The target is Darcynin 1 from Cytophagales: MYTIFVLYQALPAWLSLSRSQREAFFDRKTTPLFARFEQEVQVRLFDAEAFHARFSDVMMISCNDLNQYYVFMEALRDTELFSKPYIEVKEVIVTRENGFKPFGKVGG

The starting antibody Fv, numbered sequentially along each chain: VH: QVQLVQSGAEVKKPGSSVKVSCKASGGSFSNSVFHWVRQAPGQGLEWIGKIIVYFGFTNYNQKFKGRATITADKSTSTAYMELSSLRSEDTAVYYCARSPISKPPFLQYWGQGTLVTVSS VL: QIQLTQSPSSLSASVGDRVTITCSASSSIDAVYWYQQKPGKAPKAWIYYTSRLASGVPSRFSGSGSGTDYTLTISSLQPEDFATYYCQQGYLGLYTFGGGTKVEIK

This is the structural model for those sequences.
Amino acid sequence: MYTIFVLYQALPAWLSLSRSQREAFFDRKTTPLFARFEQEVQVRLFDAEAFHARFSDVMMISCNDLNQYYVFMEALRDTELFSKPYIEVKEVIVTRENGFKPFGKVGG
Amino acid sequence: QVQLVQSGAEVKKPGSSVKVSCKASGGSFSNSVFHWVRQAPGQGLEWIGKIIVYFGFTNYNQKFKGRATITADKSTSTAYMELSSLRSEDTAVYYCARSPISKPPFLQYWGQGTLVTVSS
Amino acid sequence: QIQLTQSPSSLSASVGDRVTITCSASSSIDAVYWYQQKPGKAPKAWIYYTSRLASGVPSRFSGSGSGTDYTLTISSLQPEDFATYYCQQGYLGLYTFGGGTKVEIK
Repeated sequence: MYTIFVLYQALPAWLSLSRSQREAFFDRKTTPLFARFEQEVQVRLFDAEAFHARFSDVMMISCNDLNQYYVFMEALRDTELFSKPYIEVKEVIVTRENGFKPFGKVGG
Repeated sequence: QVQLVQSGAEVKKPGSSVKVSCKASGGSFSNSVFHWVRQAPGQGLEWIGKIIVYFGFTNYNQKFKGRATITADKSTSTAYMELSSLRSEDTAVYYCARSPISKPPFLQYWGQGTLVTVSS
Repeated sequence: QIQLTQSPSSLSASVGDRVTITCSASSSIDAVYWYQQKPGKAPKAWIYYTSRLASGVPSRFSGSGSGTDYTLTISSLQPEDFATYYCQQGYLGLYTFGGGTKVEIK
């Protein structure tokens, strides 16, 4: 199983929206993507603003296949999260749960 | 294991308010969506509204907008629904339901229900 | 608001029968969700995202559909399947339920 941590900063365009505009965006754009991909990826959100100066939130994405992560992220990139933008990705950390594979390089 | 335990039955007079609680255990409370659904005697299910806990975002069935208030208290892992200006037709069993934020449309876990009776 | 119309509102069937319940939306939606409810009990999550069975749901249940027309099918009805079934949608963050279909013993 892979666990991907997407570290991002909420941007002024997002922060300047009204509460109802942010609610509407989440319901119209984010919710359908989460529903569409719910068997492929699991998403958890973490508030990091009190602990870190560089990013405000962490999106933790769990999947069994990095292609599932890739397709999910491409779908997110097609939204105003990235085009307006509402967020800026600061770092992506890809990890593998129980990643102790025999030496010999898992590359193929 | 995810569990939802609701507050006990209530008897209310017309014009008053009721606040029903839903104590959650298991899973991540902040990464949850809580829904409130009611069922009048012999009737179907009716969605009241939801709260996306992480953001505090709420949305309501237009029928209840202005009368229903849904909140969440992260420190006690408890969701609440308050309904004001009660009428006899508000007599129903009120359910809370919970989904992970990654499965928001699916009401995966349900509380046991809270009977609210509005009578004069 | 998107209306969901279930048909039939009730039906009588025998153990072993094939049962089909329909759920029609007033405008196109992305998926429906199904719940089973027995008298005096909370609804149980049954089918999600149109066709995916919730944990513990028997394989005799199936769901299908797209756009405005969706179905729940029980291939061979069992005694424990007599209940009321509700469809639900949450397209664009506003949720509605169908009126329910009561499946009764003949």

All structures and binding effects here come from computational prediction, not from measurement.

## Mutant 1

With K to S at position H:103, P to A at H:104 and L to D at L:92 applied, predicted binding is enhanced. (H: and L: mark the binder's heavy and light chains; target residues have no prefix.) In CDR-H3, H:S103 replaces a salt bridge to E38 with a hydrogen bond, while H:A104 loses F34 and only grazes T31. L:D92 keeps little contact with R28. These thinner contacts do not explain the gain. All three swaps carry forward.

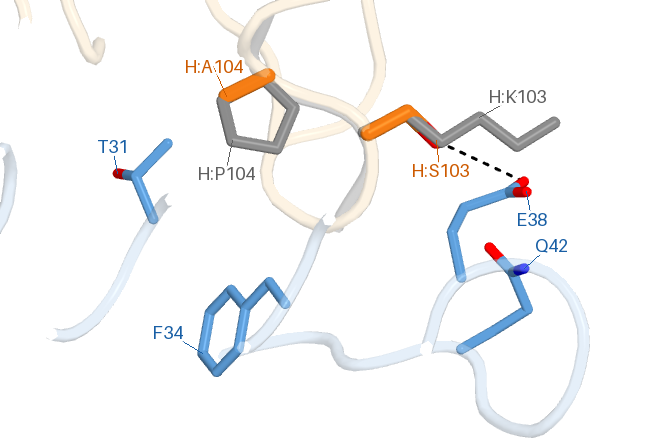
The H:103 and H:104 swaps, old side chains gray and new ones orange, with target T31, F34 and E38 in blue. The close-ups each come from a single predicted structure, whose polar contacts are dashed; the discussion ignores those that don't recur across predictions.

## Mutant 2

Upon swapping F to R at position H:106 and D to E at L:92, the complex is predicted to form far more readily. H:R106 makes a salt bridge with E38, where phenylalanine had no lasting contact. In CDR-L3, the longer L:E92 reaches R28 for another. Either charge pair may account for the gain, and both swaps are kept.

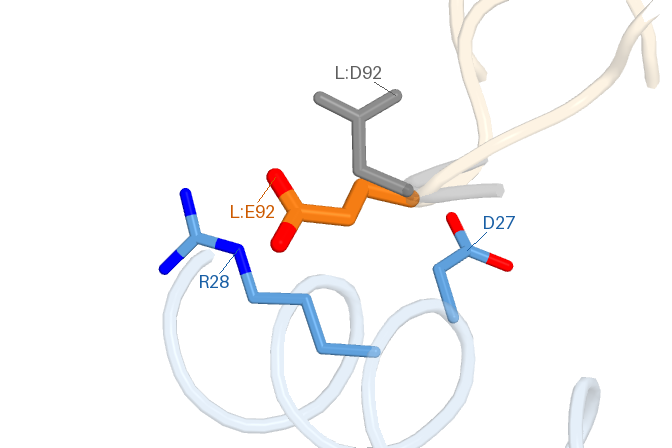
D to E at L:92, beside target D27 and R28.

## Mutant 3

As a variant of the best design so far, Y to I at position H:54, Y to N at L:48 and R to H at L:52 gives a much weaker predicted binder. In CDR-H2, H:Y54 lies along the L45–D47 strand, hydrogen bonding to its backbone and to D57; isoleucine retains only L45 contact. The framework swaps remove L:48's contact with E38 and Q39, plus L:52's hydrogen bonds.

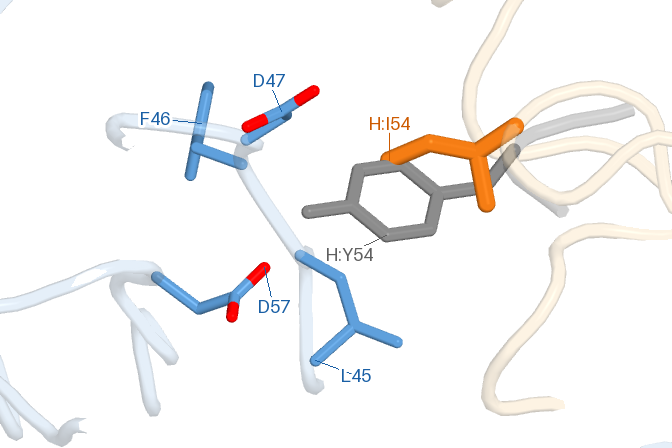
Y to I at H:54, beside target L45, F46, D47 and D57.

## Mutant 4

Swapping F to M at position H:55, S to G at H:103 and D to R at L:30 is predicted to reduce affinity sharply against the best design so far. H:F55 had rested against F26 and L45, H:S103 had bonded to E38, and L:D30 had brushed P32. The mutant cannot be placed reliably, so its contacts are unknown.

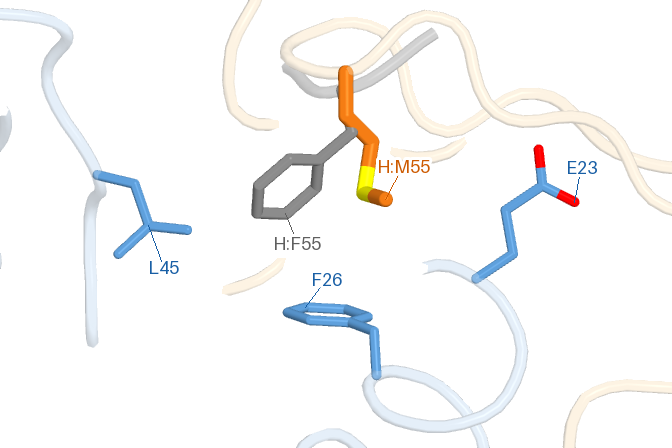
F to M at H:55, overlaid on the earlier pose near target F26 and L45.

## Mutant 5

With S to G at position H:103, Y to L at L:48 and R to L at L:52 applied, modelled binding is greatly reduced. Hydrogen bonds to E38, Q39 and the backbone of A35 and R36 disappear, though L:L52 still touches Q39. This helix face probably needs polar partners, which these swaps cannot supply.

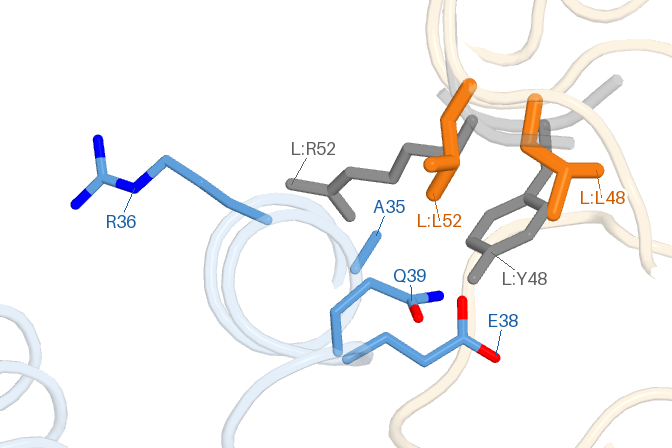
The leucine swaps at L:48 and L:52, beside target A35, R36, E38 and Q39.

## Mutant 6

Upon swapping Y to D at position H:54, F to Y at H:57 and E to H at L:92, the complex is expected to form less readily. The short H:D54 only skims L45, and H:Y57 keeps R22 and E23 but loses R19. L:H92 still meets R28 but lacks the negative charge for a salt bridge.

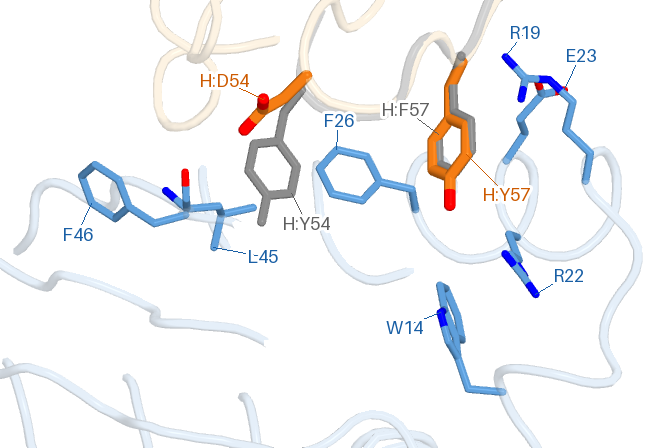
The H:54 and H:57 swaps, beside target R19, R22, E23 and L45.

## Mutant 7

As a variant of the best design so far, A to P at position H:104 with P to L at H:105 gives a stronger predicted binder. Both positions had only grazed the target. Now H:P104 sits against T31, F34 and A35, and H:L105 against T31 and A35. Fuller nonpolar coverage of this helix plausibly outweighs hydrogen bonds lost at H:S102 and L:R52. Both swaps carry forward.

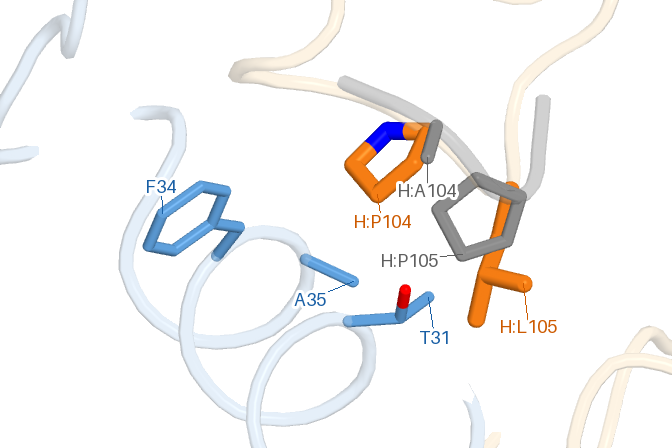
The H:104 and H:105 swaps, beside target T31, F34 and A35.

## Mutant 8

Swapping S to R at position H:102, S to G at H:103 and Y to A at L:49 is predicted to leave affinity far below the best design so far. The serines had hydrogen bonded to V43's backbone and E38, while L:Y49 in CDR-L2 had covered A35 and R36. Arginine may be too bulky here, but there is no dependable pose to check.

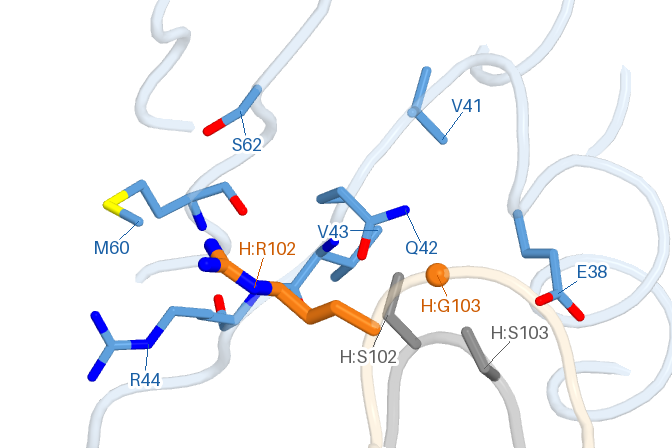
The H:102 and H:103 swaps, overlaid on the earlier pose near target E38, Q42 and V43.

## Mutant 9

With Y to F at position H:54 and F to I at H:57 applied, computed binding is reduced. H:F54 still lies along L45–D47 but, lacking the hydroxyl, loses tyrosine's hydrogen bonds. H:I57 keeps E23 and gives up R22 and F26. Either loss could matter.

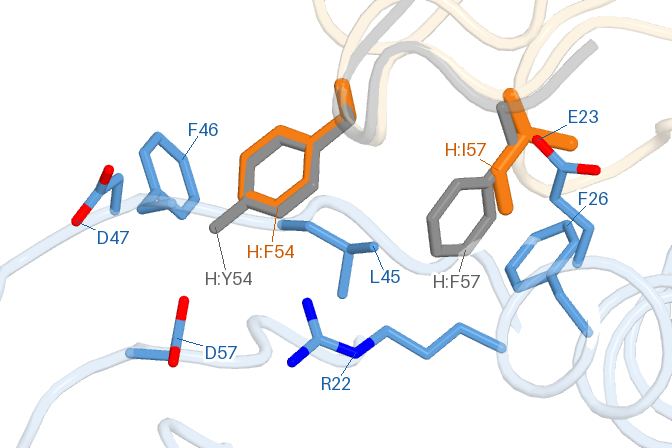
The H:54 and H:57 swaps, beside target R22, F26, D47 and D57.

## Mutant 10

Upon swapping S to D at position H:28 and F to N at H:57, the complex is predicted to form less readily. In CDR-H1, H:D28 turns a glancing contact with R44 into a salt bridge, but H:N57 loses R22 and F26. The new charge pair apparently cannot offset the missing ring.

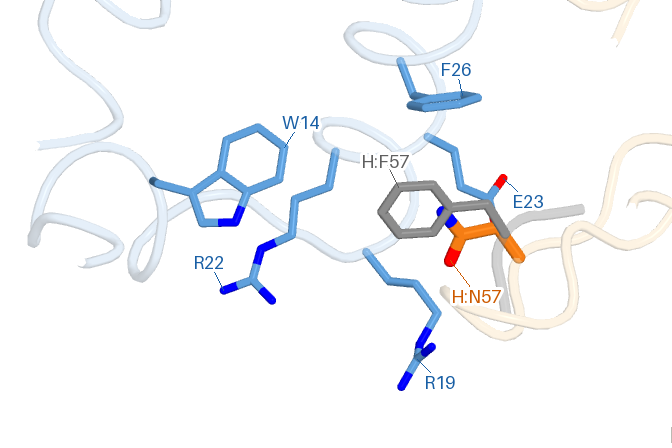
F to N at H:57, beside target R22, E23 and F26.

## Mutant 11

As a variant of the best design so far, N to S at position H:31, Y to F at H:54 and R to V at H:106 gives a far weaker modelled binder. The pose shifts: H:31 moves from R44 and L45 to A35, and H:54 leaves L45–D47 for F34, E38 and V43. H:V106 cannot pair with E38. The replaced polar groups may help hold the binder in register.

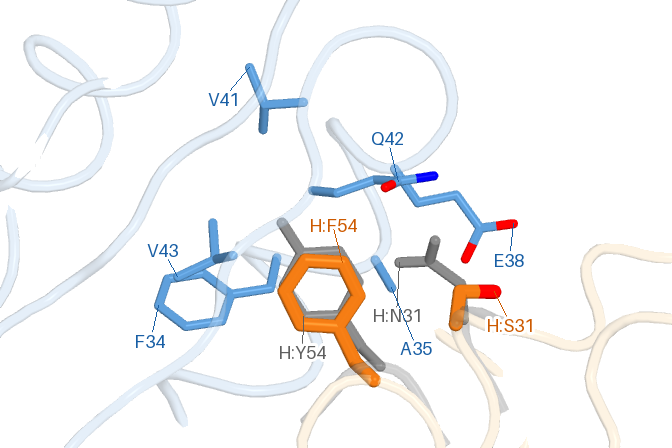
The H:31 and H:54 swaps near target F34, A35, E38 and V43, with the old binder overlaid on the new pose.

## Mutant 12

Swapping T to N at position H:58 and Y to K at L:48 is predicted to roughly preserve the affinity of the best design so far. H:58 loses its backbone hydrogen bond to E23, and L:K48 leaves Q39 and only brushes E38. H:S103 and H:R106 lose their bonds to E38, but L:Y33 gains one, perhaps compensating. Neither swap is kept.

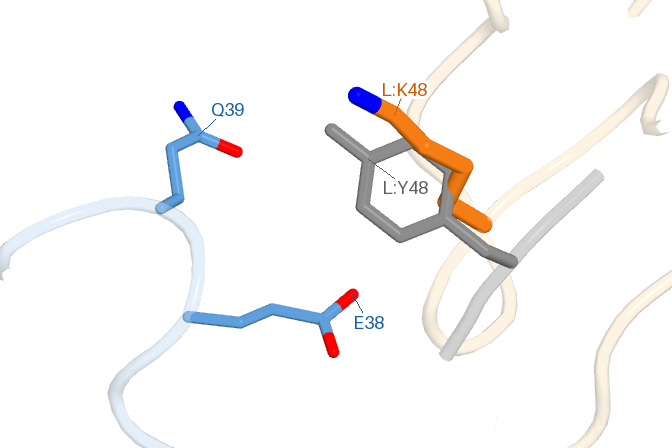
Y to K at L:48, beside target E38 and Q39.

## Mutant 13

With F to Y at position H:57 and G to Y at L:93 applied, predicted binding is reduced. H:Y57 keeps phenylalanine's partners, and L:Y93 adds packing against D27 and R28 and a hydrogen bond to R28. Although H:F55 loses its backbone bond to R19, the contacts offer no clear explanation.

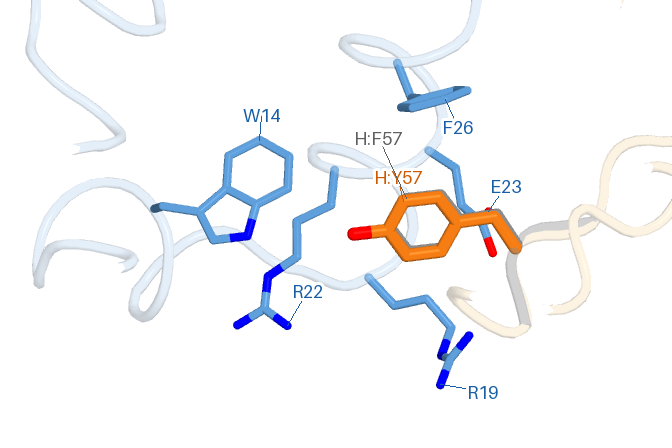
F to Y at H:57, beside target R19, R22, E23 and F26.

## Mutant 14

Upon swapping I to F at position H:52, P to A at H:104 and A to F at L:31, the complex is expected to form less readily. H:F52 still meets F26, and L:F31 newly reaches P32 and A35. However, H:A104 loses F34 and A35, H:L105 loses A35, and H:S103's bond to E38 breaks, suggesting a looser CDR-H3 fit.

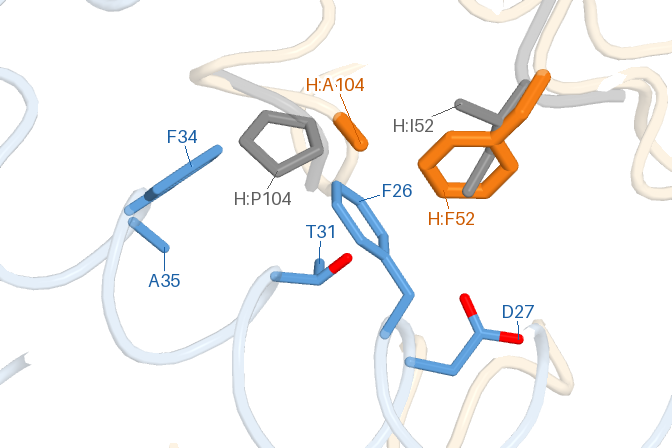
The H:52 and H:104 swaps, beside target F26, T31, F34 and A35.

## Mutant 15

Swapping G to E at position H:56 and Y to N at L:49 is predicted to reduce affinity greatly relative to the best design so far. H:G56 had sat near R19 and E23, and L:Y49 against A35 and R36. Repulsion from E23 or loss of the ring could be responsible, but the mutant's placement is too uncertain to tell.

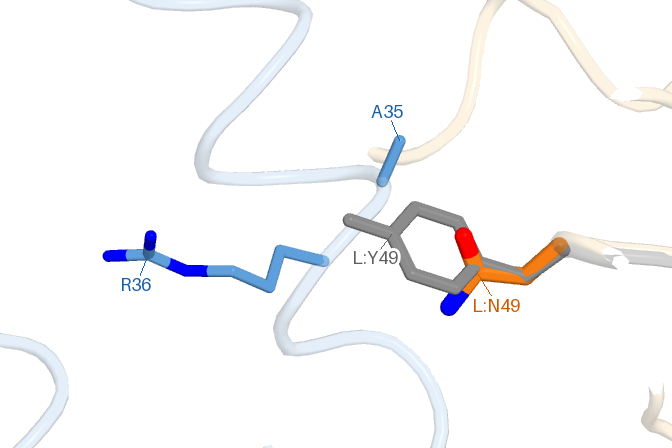
Y to N at L:49, overlaid on the earlier pose near target A35 and R36.

## What the predictions favor

Mutant 7 is the overall best, with far stronger predicted binding than the start. It differs by H:S103, H:L105, H:R106 and L:E92: VH: QVQLVQSGAEVKKPGSSVKVSCKASGGSFSNSVFHWVRQAPGQGLEWIGKIIVYFGFTNYNQKFKGRATITADKSTSTAYMELSSLRSEDTAVYYCARSPISSPLRLQYWGQGTLVTVSS VL: QIQLTQSPSSLSASVGDRVTITCSASSSIDAVYWYQQKPGKAPKAWIYYTSRLASGVPSRFSGSGSGTDYTLTISSLQPEDFATYYCQQGYEGLYTFGGGTKVEIK

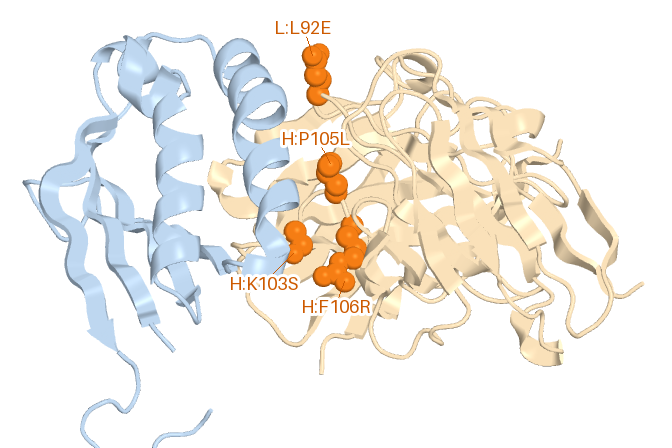
The final complex, target pale blue and binder pale orange, with side chains changed from the start as orange spheres.

In CDR-H2, the predictions favor tyrosine at H:54, offering both ring and hydroxyl to the L45–D47 strand, and phenylalanines at H:55 and H:57 around F26. In CDR-H3, they favor small polar residues at H:102 and H:103, then nonpolar proline and leucine against the T31–A35 helix. They also favor complementary charges, H:R106 for E38 and L:E92 for R28, with aromatic L:Y49 over A35 and R36 and a hydrogen bond donor at L:52 for Q39.

Because swaps always come in groups, individual effects remain inferences. The predictions argue against glycine at H:103, replacing the CDR-H2 aromatics or L:Y49, and trading established packing for new peripheral contacts.